# Fitting a helical minibinder to a dinoflagellate profilin

A protein surface that mixes aromatic rings with acidic and amide side chains poses a double problem. A binder must cover the rings closely while giving every polar group it buries a partner to replace the water it displaces. Here that surface belongs to profilin from Dinophyceae, and the binder has 89 residues. All structures and binding effects below are computed, and none is measured.

Target sequence: MAEEANWDNTLEEWLITEGFCCAAGLAQGADGMFYAAAPAAEEAGWGIIFKDDHEEDIMQDDDSTKKVTINEPSALKQVAETGSAPASGLWLGGHKYRVVQKDMAFESGEHTFAWILGAMPKKGVHIVRTPNGQIIAALYDEEKSQTSGNCKRVVLAFAEYLAGMGY

Starting binder: SAAEAFRRAARRVEAFRRRLHRQGEYKGNPLAREFAEAAIYFLPLDPFLSTEAKRRRYRRAMGRNIDPDEVLQEVLEEVLRLMAEVQAQ

The two are predicted to dock like this:
Amino acid sequence: MAEEANWDNTLEEWLITEGFCCAAGLAQGADGMFYAAAPAAEEAGWGIIFKDDHEEDIMQDDDSTKKVTINEPSALKQVAETGSAPASGLWLGGHKYRVVQKDMAFESGEHTFAWILGAMPKKGVHIVRTPNGQIIAALYDEEKSQTSGNCKRVVLAFAEYLAGMGY
Amino acid sequence: SAAEAFRRAARRVEAFRRRLHRQGEYKGNPLAREFAEAAIYFLPLDPFLSTEAKRRRYRRAMGRNIDPDEVLQEVLEEVLRLMAEVQAQ
Repeated sequence: MAEEANWDNTLEEWLITEGFCCAAGLAQGADGMFYAAAPAAEEAGWGIIFKDDHEEDIMQDDDSTKKVTINEPSALKQVAETGSAPASGLWLGGHKYRVVQKDMAFESGEHTFAWILGAMPKKGVHIVRTPNGQIIAALYDEEKSQTSGNCKRVVLAFAEYLAGMGY
Repeated sequence: SAAEAFRRAARRVEAFRRRLHRQGEYKGNPLAREFAEAAIYFLPLDPFLSTEAKRRRYRRAMGRNIDPDEVLQEVLEEVLRLMAEVQAQ
């Protein structure tokens, strides 16, 4: 329906169309659950940014591994609130990102955001929490000639837009 | 219909929330702030839960069998209660 595409289309226009990000999502801060994703066509963004609960082998301090069920929304919520991933990691779309930079009081324009950068080889995610609790996740892929810097710039511009509407 | 009533309520909630926000409305008014926080939670849920595909994704992500219509109704009832209290001030 056209109603469900409103936020999907907004994400697409701000973050995807000019090629700065390969995928993006909007989630509620209260539960970390995405409610919008881009690219919107054929739910392509959903397939990139989100995976249902999945089991992963997580290395323990004693070098053993343990099967852990990953709930991606709960990890996203924790990172957006605290800047720290759970021991099992930050997972988006079945891929693990390591938090490499953060500023939980990032000033941009007239607003203050939580900003977190997660990375894996050749890919990264900028996560921004707006003043009233929306979480933006914007992914870049160096193999598509996207850069962390450009992704950060457009995701923060979008975050300022949301904050200006009281989100 | 019930869907039309839900959408009308959502439009009223958003219109009132935007007015309070535009007017700098939360200073000295903790009830208005509580309303706005609840409304901000509610408004994205309507587009998210509007199709069966999105409802299935929500259930899978939460890792439990929940009824998305029940979630929407509970949140809407709370938001409307808060809106009425702010308007009565």

Each variant is compared with the reference, the best design so far. Replacements are always in the binder, and the residues it contacts belong to the target. The first reference is the starting design, which has no reliably predicted placement on profilin.

## Helices 2 and 3 and the target's central patch

The first variant combines Y41S in helix 2 with G63H in a loop, and neither original residue has contacts that can be assigned. Binding to the target under these replacements is predicted to be impaired. The variant cannot be placed reliably either, so the comparison is uncertain and has no structural explanation. The starting design remains the reference.

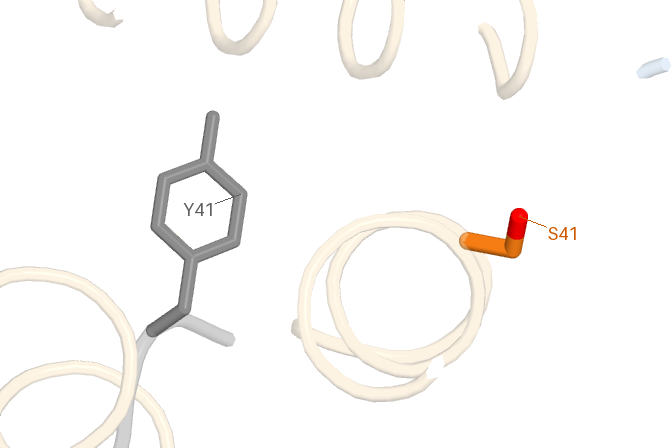
Y41S, with the old binder laid onto the new pose and no target residue near enough to draw; close-ups show old side chains in gray, new ones in orange and target residues in blue. Dashes in these pictures mark polar contacts in a single prediction; some don't hold up in repeat predictions, and the text doesn't count them.

Next come P44H in helix 2 and K54R in helix 3, again at positions without assignable contacts. This variant shows better predicted binding and becomes the reference. A defined complex appears, in which His44 lies against the target's Trp7, Tyr35 and Tyr167 and hydrogen-bonds to Tyr35 and Gln134. Arg54 forms salt bridges with the target's Asp8 and Glu43. Histidine plausibly suits its pocket because it is both flat and polar, while arginine can spread its charge between acids. Either replacement, or both, may account for the gain.

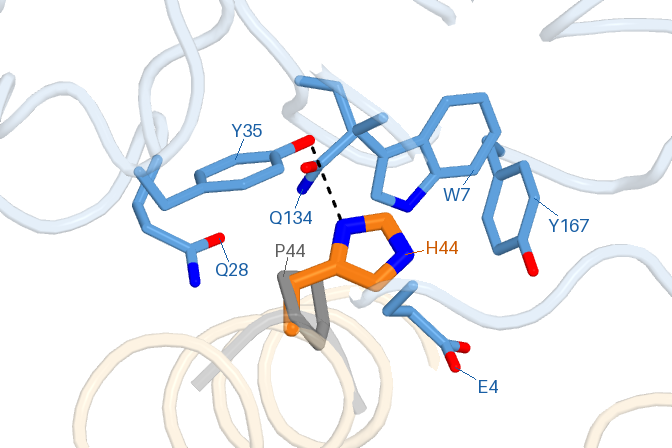
P44H among the target's Trp7, Gln28, Tyr35, Gln134 and Tyr167.

E37Q changes a helix 2 residue resting on the target's Asn132. It comes with A61Q in helix 3, where alanine touches Met33 and hydrogen-bonds through its backbone to Asn71. So here's the deal with this variant: it is predicted to bind far worse. No dependable complex remains, and both replacements are dropped. A larger residue at 61 may hinder the helix's close approach, although the pairing leaves this open.

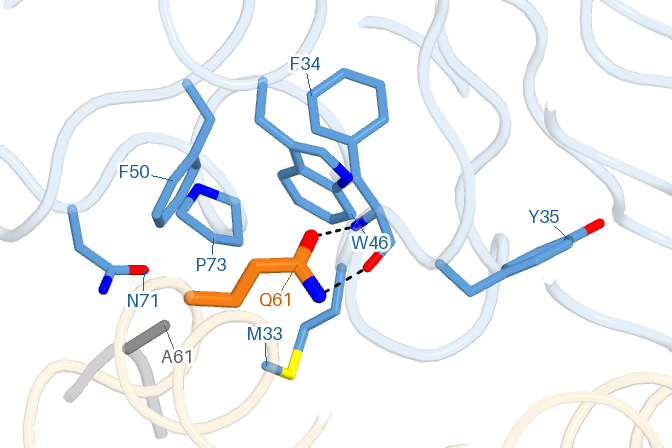
A61Q near the target's Met33, Trp46, Phe50 and Asn71.

H44A removes the histidine from its aromatic pocket, and F48A removes a helix 2 ring lying against the target's Tyr35 and Trp46. Following these replacements, the modelled complex is far less stable. Its geometry becomes uncertain, and the reference stands. Alanine can supply neither ring contacts nor side-chain hydrogen bonds, but the cost cannot be divided between the positions.

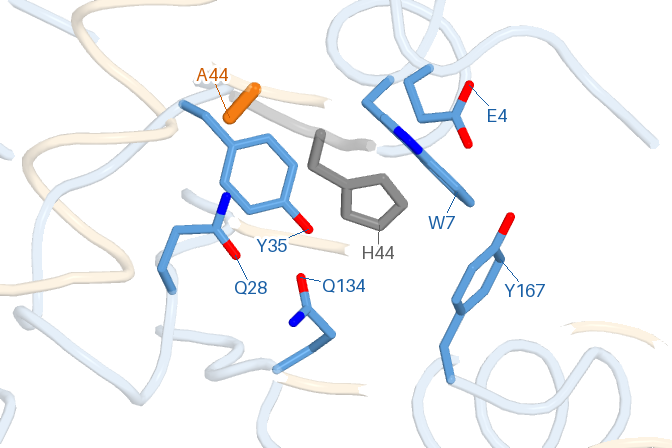
H44A laid onto the earlier pose, beside the target's Trp7, Tyr35, Gln134 and Tyr167.

R33Q alters a helix 2 arginine that hydrogen-bonds to the target's Asn132 and the backbone of Pro131, while H44P returns the pocket histidine to proline. If the binder undergoes both, its complex is expected to form far less readily. As with the starting design, no placement is convincing, and the pair is discarded. Proline lacks histidine's polar ring and can distort a helix, so Arg54 apparently cannot hold this variant in place without more help.

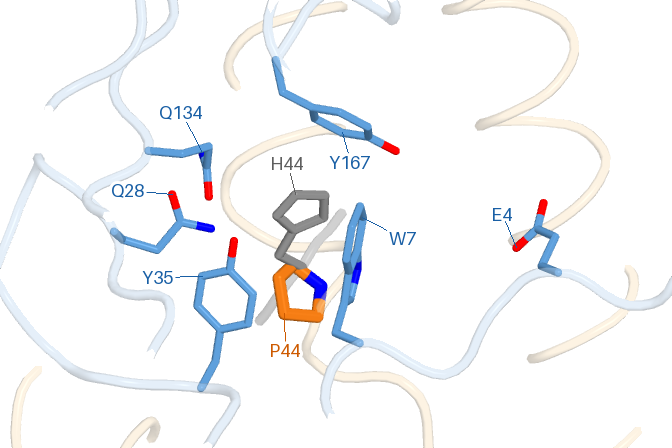
H44P with the target's Trp7, Tyr35, Gln134 and Tyr167.

## Charged and polar contacts around the patch

L43F changes a helix 2 leucine with no lasting target contact, and R54F changes the arginine paired with the target's Asp8 and Glu43. Predicted binding under these replacements is severely impaired. The variant has no clear docking position and is set aside. Phenylalanine cannot form salt bridges, which is a likely cause, though added bulk at 43 could also disturb the binder's fold.

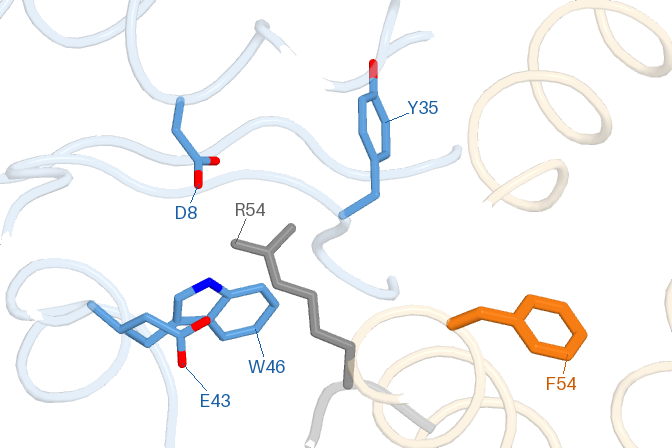
R54F laid onto the earlier pose, near the target's Asp8, Tyr35, Glu43 and Trp46.

Y41E replaces a tyrosine that lies on the target's Gln28, Ala30 and Asp31, hydrogen-bonding to Asp31 and, through its backbone, to Gln28. M62K replaces a helix 3 methionine that also touches Asp31. The variant shows much poorer predicted binding. It loses the defined complex and is not kept. Glutamate may be repelled by Asp31, and any attraction from the new lysine seems insufficient to compensate.

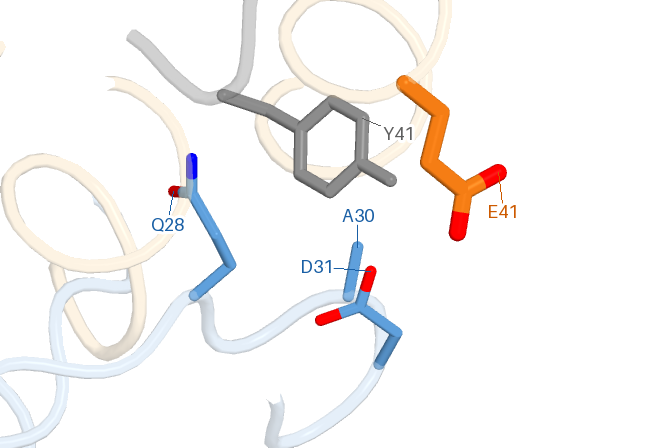
Y41E laid onto the earlier pose, beside the target's Gln28, Ala30 and Asp31.

E37N shortens the residue on the target's Asn132, while H44R substitutes for the histidine among Trp7, Tyr35 and Tyr167. This pair is predicted to bind far worse. No new contacts can be trusted, and the reference is unchanged. Arginine can donate hydrogen bonds, but its length and charge may be hard to accommodate where a compact ring fits.

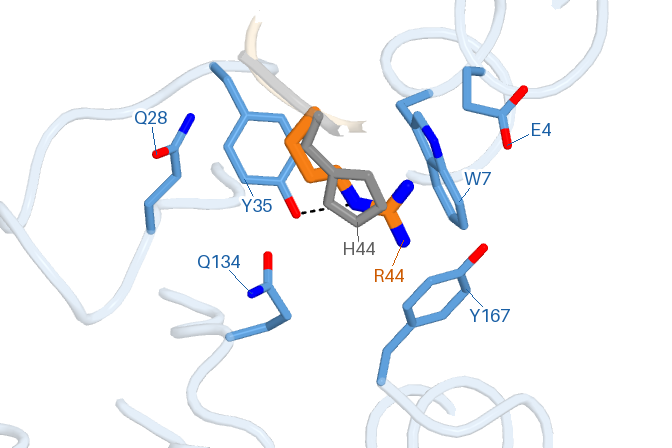
H44R among the target's Trp7, Tyr35, Gln134 and Tyr167.

H44A returns, now with F48I, so both binder rings touching the target's Tyr35 are again replaced. Following this change, the computed complex is much less stable. The binder has no settled position, and the variant is dropped. Keeping a sizeable hydrophobic group at 48 evidently does not rescue a design with alanine at 44.

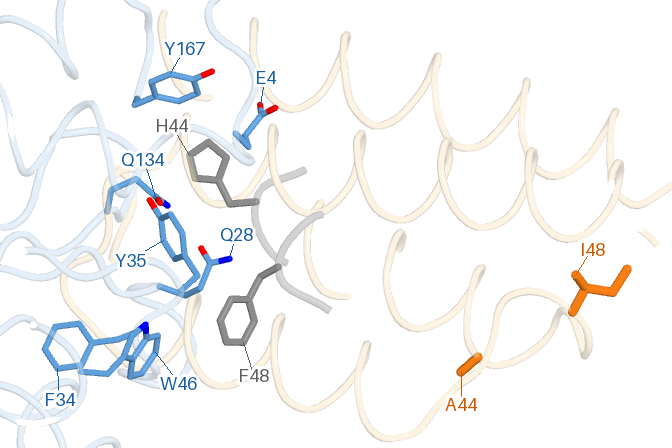
H44A and F48I laid onto the earlier pose, near the target's Tyr35, Trp46, Gln134 and Tyr167.

## The arginines of helix 3

R18Y affects a helix 1 residue without persistent target contacts. Its partner, R57A, removes an arginine that lies across the target's Met33, Trp46 and Phe50 and forms a salt bridge with Glu43. With both replacements, the complex is expected to form far less readily. Its arrangement is unresolved, and neither is retained. Arg57 offers both a long packing surface and a charged tip, so its loss is the likelier explanation.

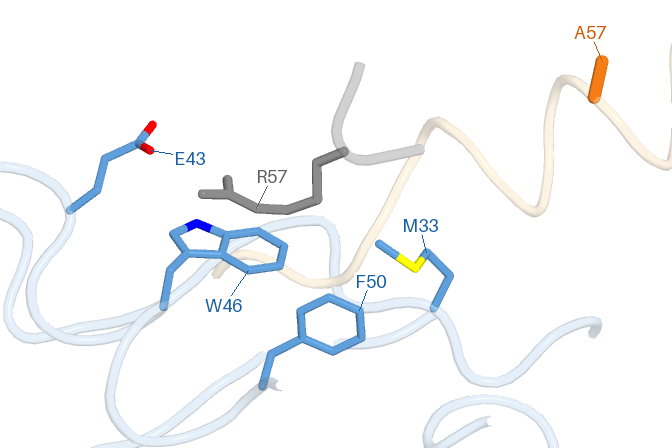
R57A laid onto the earlier pose, with the target's Met33, Glu43, Trp46 and Phe50.

R57W puts a large ring at that same position, while E37T changes the glutamate against the target's Asn132. Binding under this pair is predicted to be greatly impaired. No credible placement emerges, and the reference holds. Tryptophan might seem suited to aromatic neighbours, but it is rigid and cannot balance the charge of Glu43. Threonine, which favors helices less than glutamate does, may add to the cost.

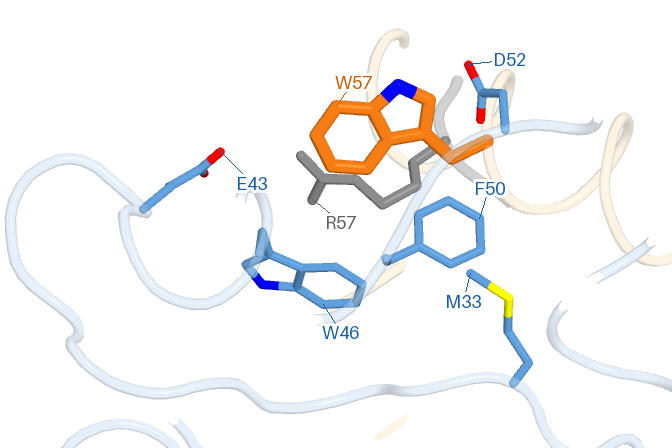
R57W near the target's Met33, Glu43, Trp46, Phe50 and Asp52.

E37I again alters the Asn132 contact, and R60L replaces an arginine that packs and forms a salt bridge with the target's Asp52. The variant shows far poorer predicted binding. It yields no reliable contacts and is discarded. Exchanging charged groups for hydrocarbon beside polar partners is a plausible penalty, particularly where a salt bridge is lost.

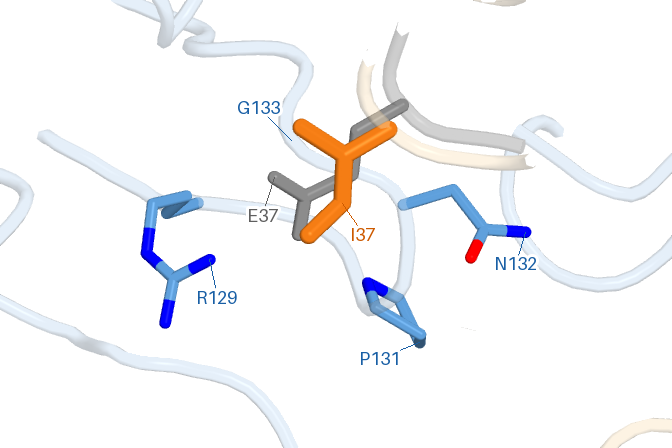
E37I laid onto the earlier pose, near the target's Arg129, Pro131, Asn132 and Gly133.

## Along the face of helix 2

E37S shrinks the residue on the target's Asn132, and Y41L replaces the tyrosine over Gln28, Ala30 and Asp31. Here the prediction is that the binder holds the target much less well. The complex is no longer well defined, so the pair is dropped. Leucine preserves hydrophobic character but lacks tyrosine's flat face and hydroxyl, which may matter on this partly polar surface.

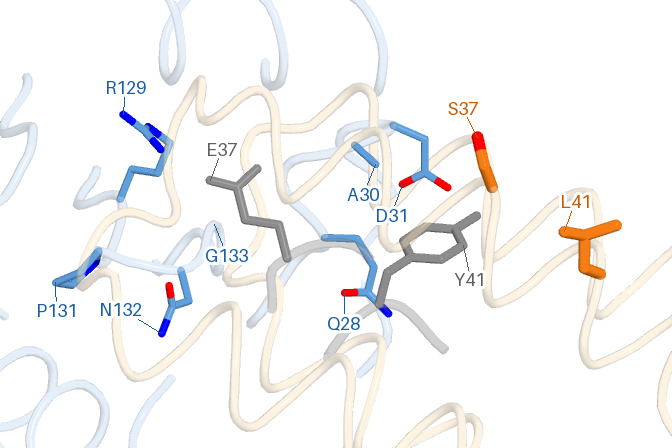
Y41L and E37S laid onto the earlier pose, with the target's Gln28, Ala30, Asp31 and Asn132.

H44Y exchanges the pocket histidine for another polar ring, and A61Q enlarges the alanine beside the target's Met33 and Asn71. Following these replacements, the modelled complex is far less stable. Its orientation cannot be established, and the reference stays. Tyrosine may be too long to reproduce histidine's hydrogen bonds, but A61Q also appeared in an earlier loss and could be responsible.

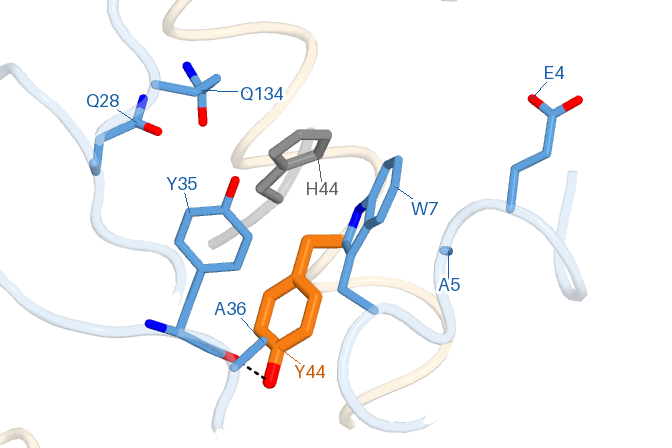
H44Y beside the target's Ala5, Trp7, Tyr35 and Gln134.

H44L makes the pocket residue purely hydrophobic, while F48W enlarges the ring on the target's Tyr35 and Trp46. If the binder takes both, its complex is predicted to form much less readily. Again there is no trustworthy arrangement, and neither is kept. Leucine cannot hydrogen-bond to Tyr35 or Gln134, and tryptophan may crowd the interface.

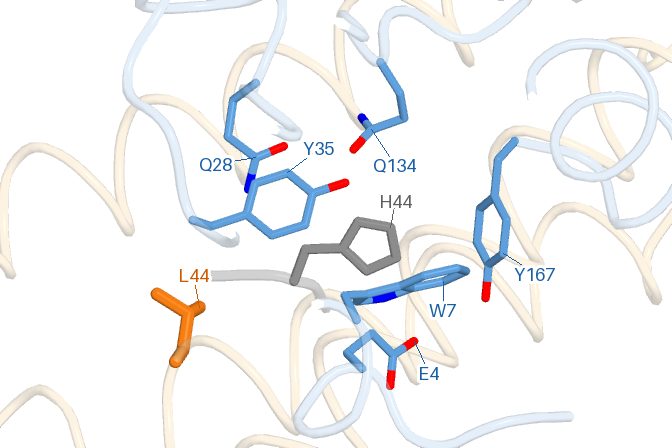
H44L laid onto the earlier pose, among the target's Trp7, Tyr35, Gln134 and Tyr167.

P47Q replaces a helix 2 proline that only grazes the target's Ala5, and F48A removes the neighbouring ring from Tyr35 and Trp46. Predicted binding under these replacements is greatly improved, and the variant becomes the reference. Gln47 lies against the target's Trp7 and hydrogen-bonds to the backbone of Tyr35, while Ala48 still touches Tyr35.

Elsewhere, the binder's Glu14 gains a hydrogen bond to Tyr167, His44 reaches Gln28, and Arg54 bonds to the Tyr35 backbone. The binder's Arg33, Glu37 and Ile40 all leave Asn132. This suggests that the binder reseats, perhaps helped by both the glutamine and the smaller residue at 48. Since Phe48 is dispensable here, suspicion for the earlier loss with H44A and F48A falls mainly on H44A.

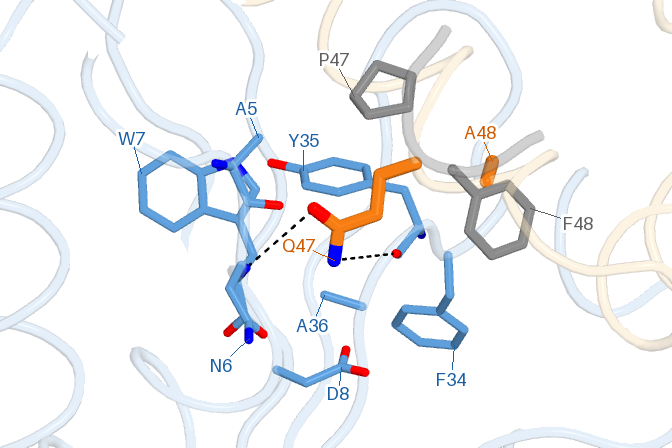
P47Q and F48A with the target's Ala5, Trp7, Phe34 and Tyr35.

## The margins of the interface

E37Q is now paired with the loop replacement I66V, and neither original residue keeps a regular target contact in this reference. The variant shows better predicted binding and becomes the new reference. Gln37 just brushes the target's Asn132, Val66 has no consistent partner, and the binder's Tyr58 loses its contact with Met33. These contacts do not explain the gain, though E37Q is clearly tolerated in this setting.

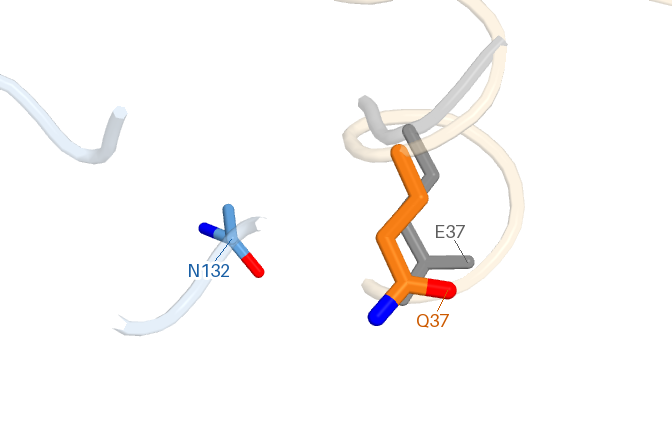
E37Q beside the target's Asn132.

R33Q changes an arginine that no longer holds the target, while A61Q changes the alanine that touches Met33 and bonds through its backbone to Asn71. The upshot is that this variant is predicted to bind worse, and it is not kept. Gln33 remains unengaged. Gln61 packs on the target's Met33 and Phe50 and hydrogen-bonds to Asn71, but the binder's Arg57 loses Met33. Added contacts can come at a neighbour's expense, and all the variants containing A61Q lose ground, although none isolates it.

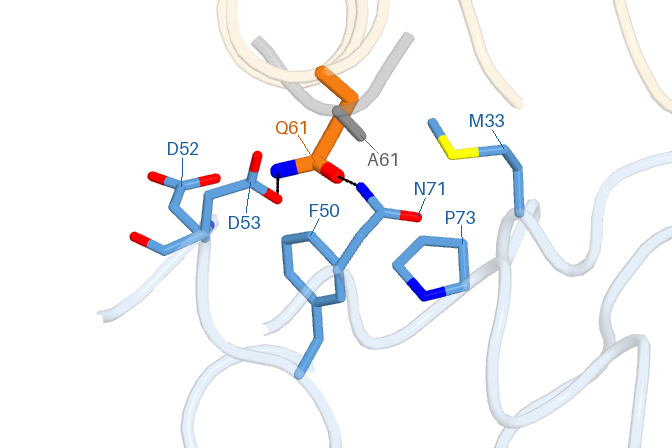
A61Q with the target's Met33, Phe50, Asp52 and Asn71.

## The interface as a whole

The best design carries E37Q, P44H, P47Q, F48A, K54R and I66V. Its predicted binding is far better than that of the start, and its interface is modelled with confidence.

Final binder: SAAEAFRRAARRVEAFRRRLHRQGEYKGNPLAREFAQAAIYFLHLDQALSTEARRRRYRRAMGRNVDPDEVLQEVLEEVLRLMAEVQAQ

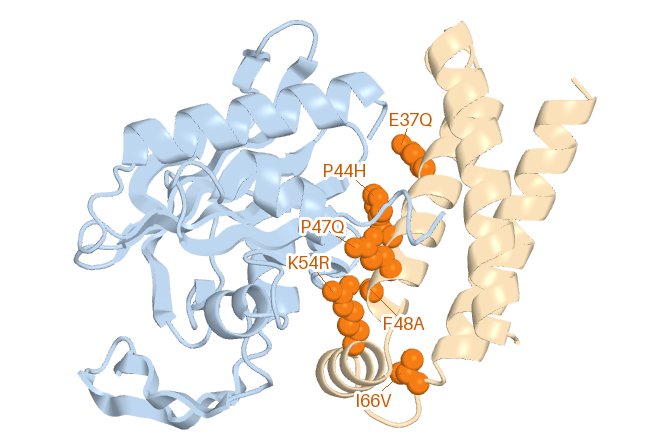
The final complex, with the target in pale blue, the binder in pale orange and side chains that differ from the start as orange spheres.

The predictions favor a compact, polar ring at binder position 44, where histidine packs among the target's Trp7, Tyr35 and Tyr167 and hydrogen-bonds to Trp7, Tyr35 and Gln134. Beside it, they favor glutamine at 47 to reach the Tyr35 backbone, together with a small residue at 48. Binder Tyr41 covers the target's Gln28 and Ala30, and Ile40 lies on Gln134 and Tyr167.

On helix 3, they favor arginine at 54 for the target's Asp8 and Glu43, at 57 for Glu43 and the Met33, Trp46 and Phe50 cluster, and at 60 for Asp52. Position 61 appears best left small. On helix 1, Glu14, Arg17 and His21 hydrogen-bond to the target's C-terminal segment, though no variant tests them.

The predictions argue against replacing His44, trading those arginines for hydrophobic residues, putting an acid at 41 near the target's Asp31, or enlarging Ala61. Because every variant contains two replacements, each of these preferences remains an inference.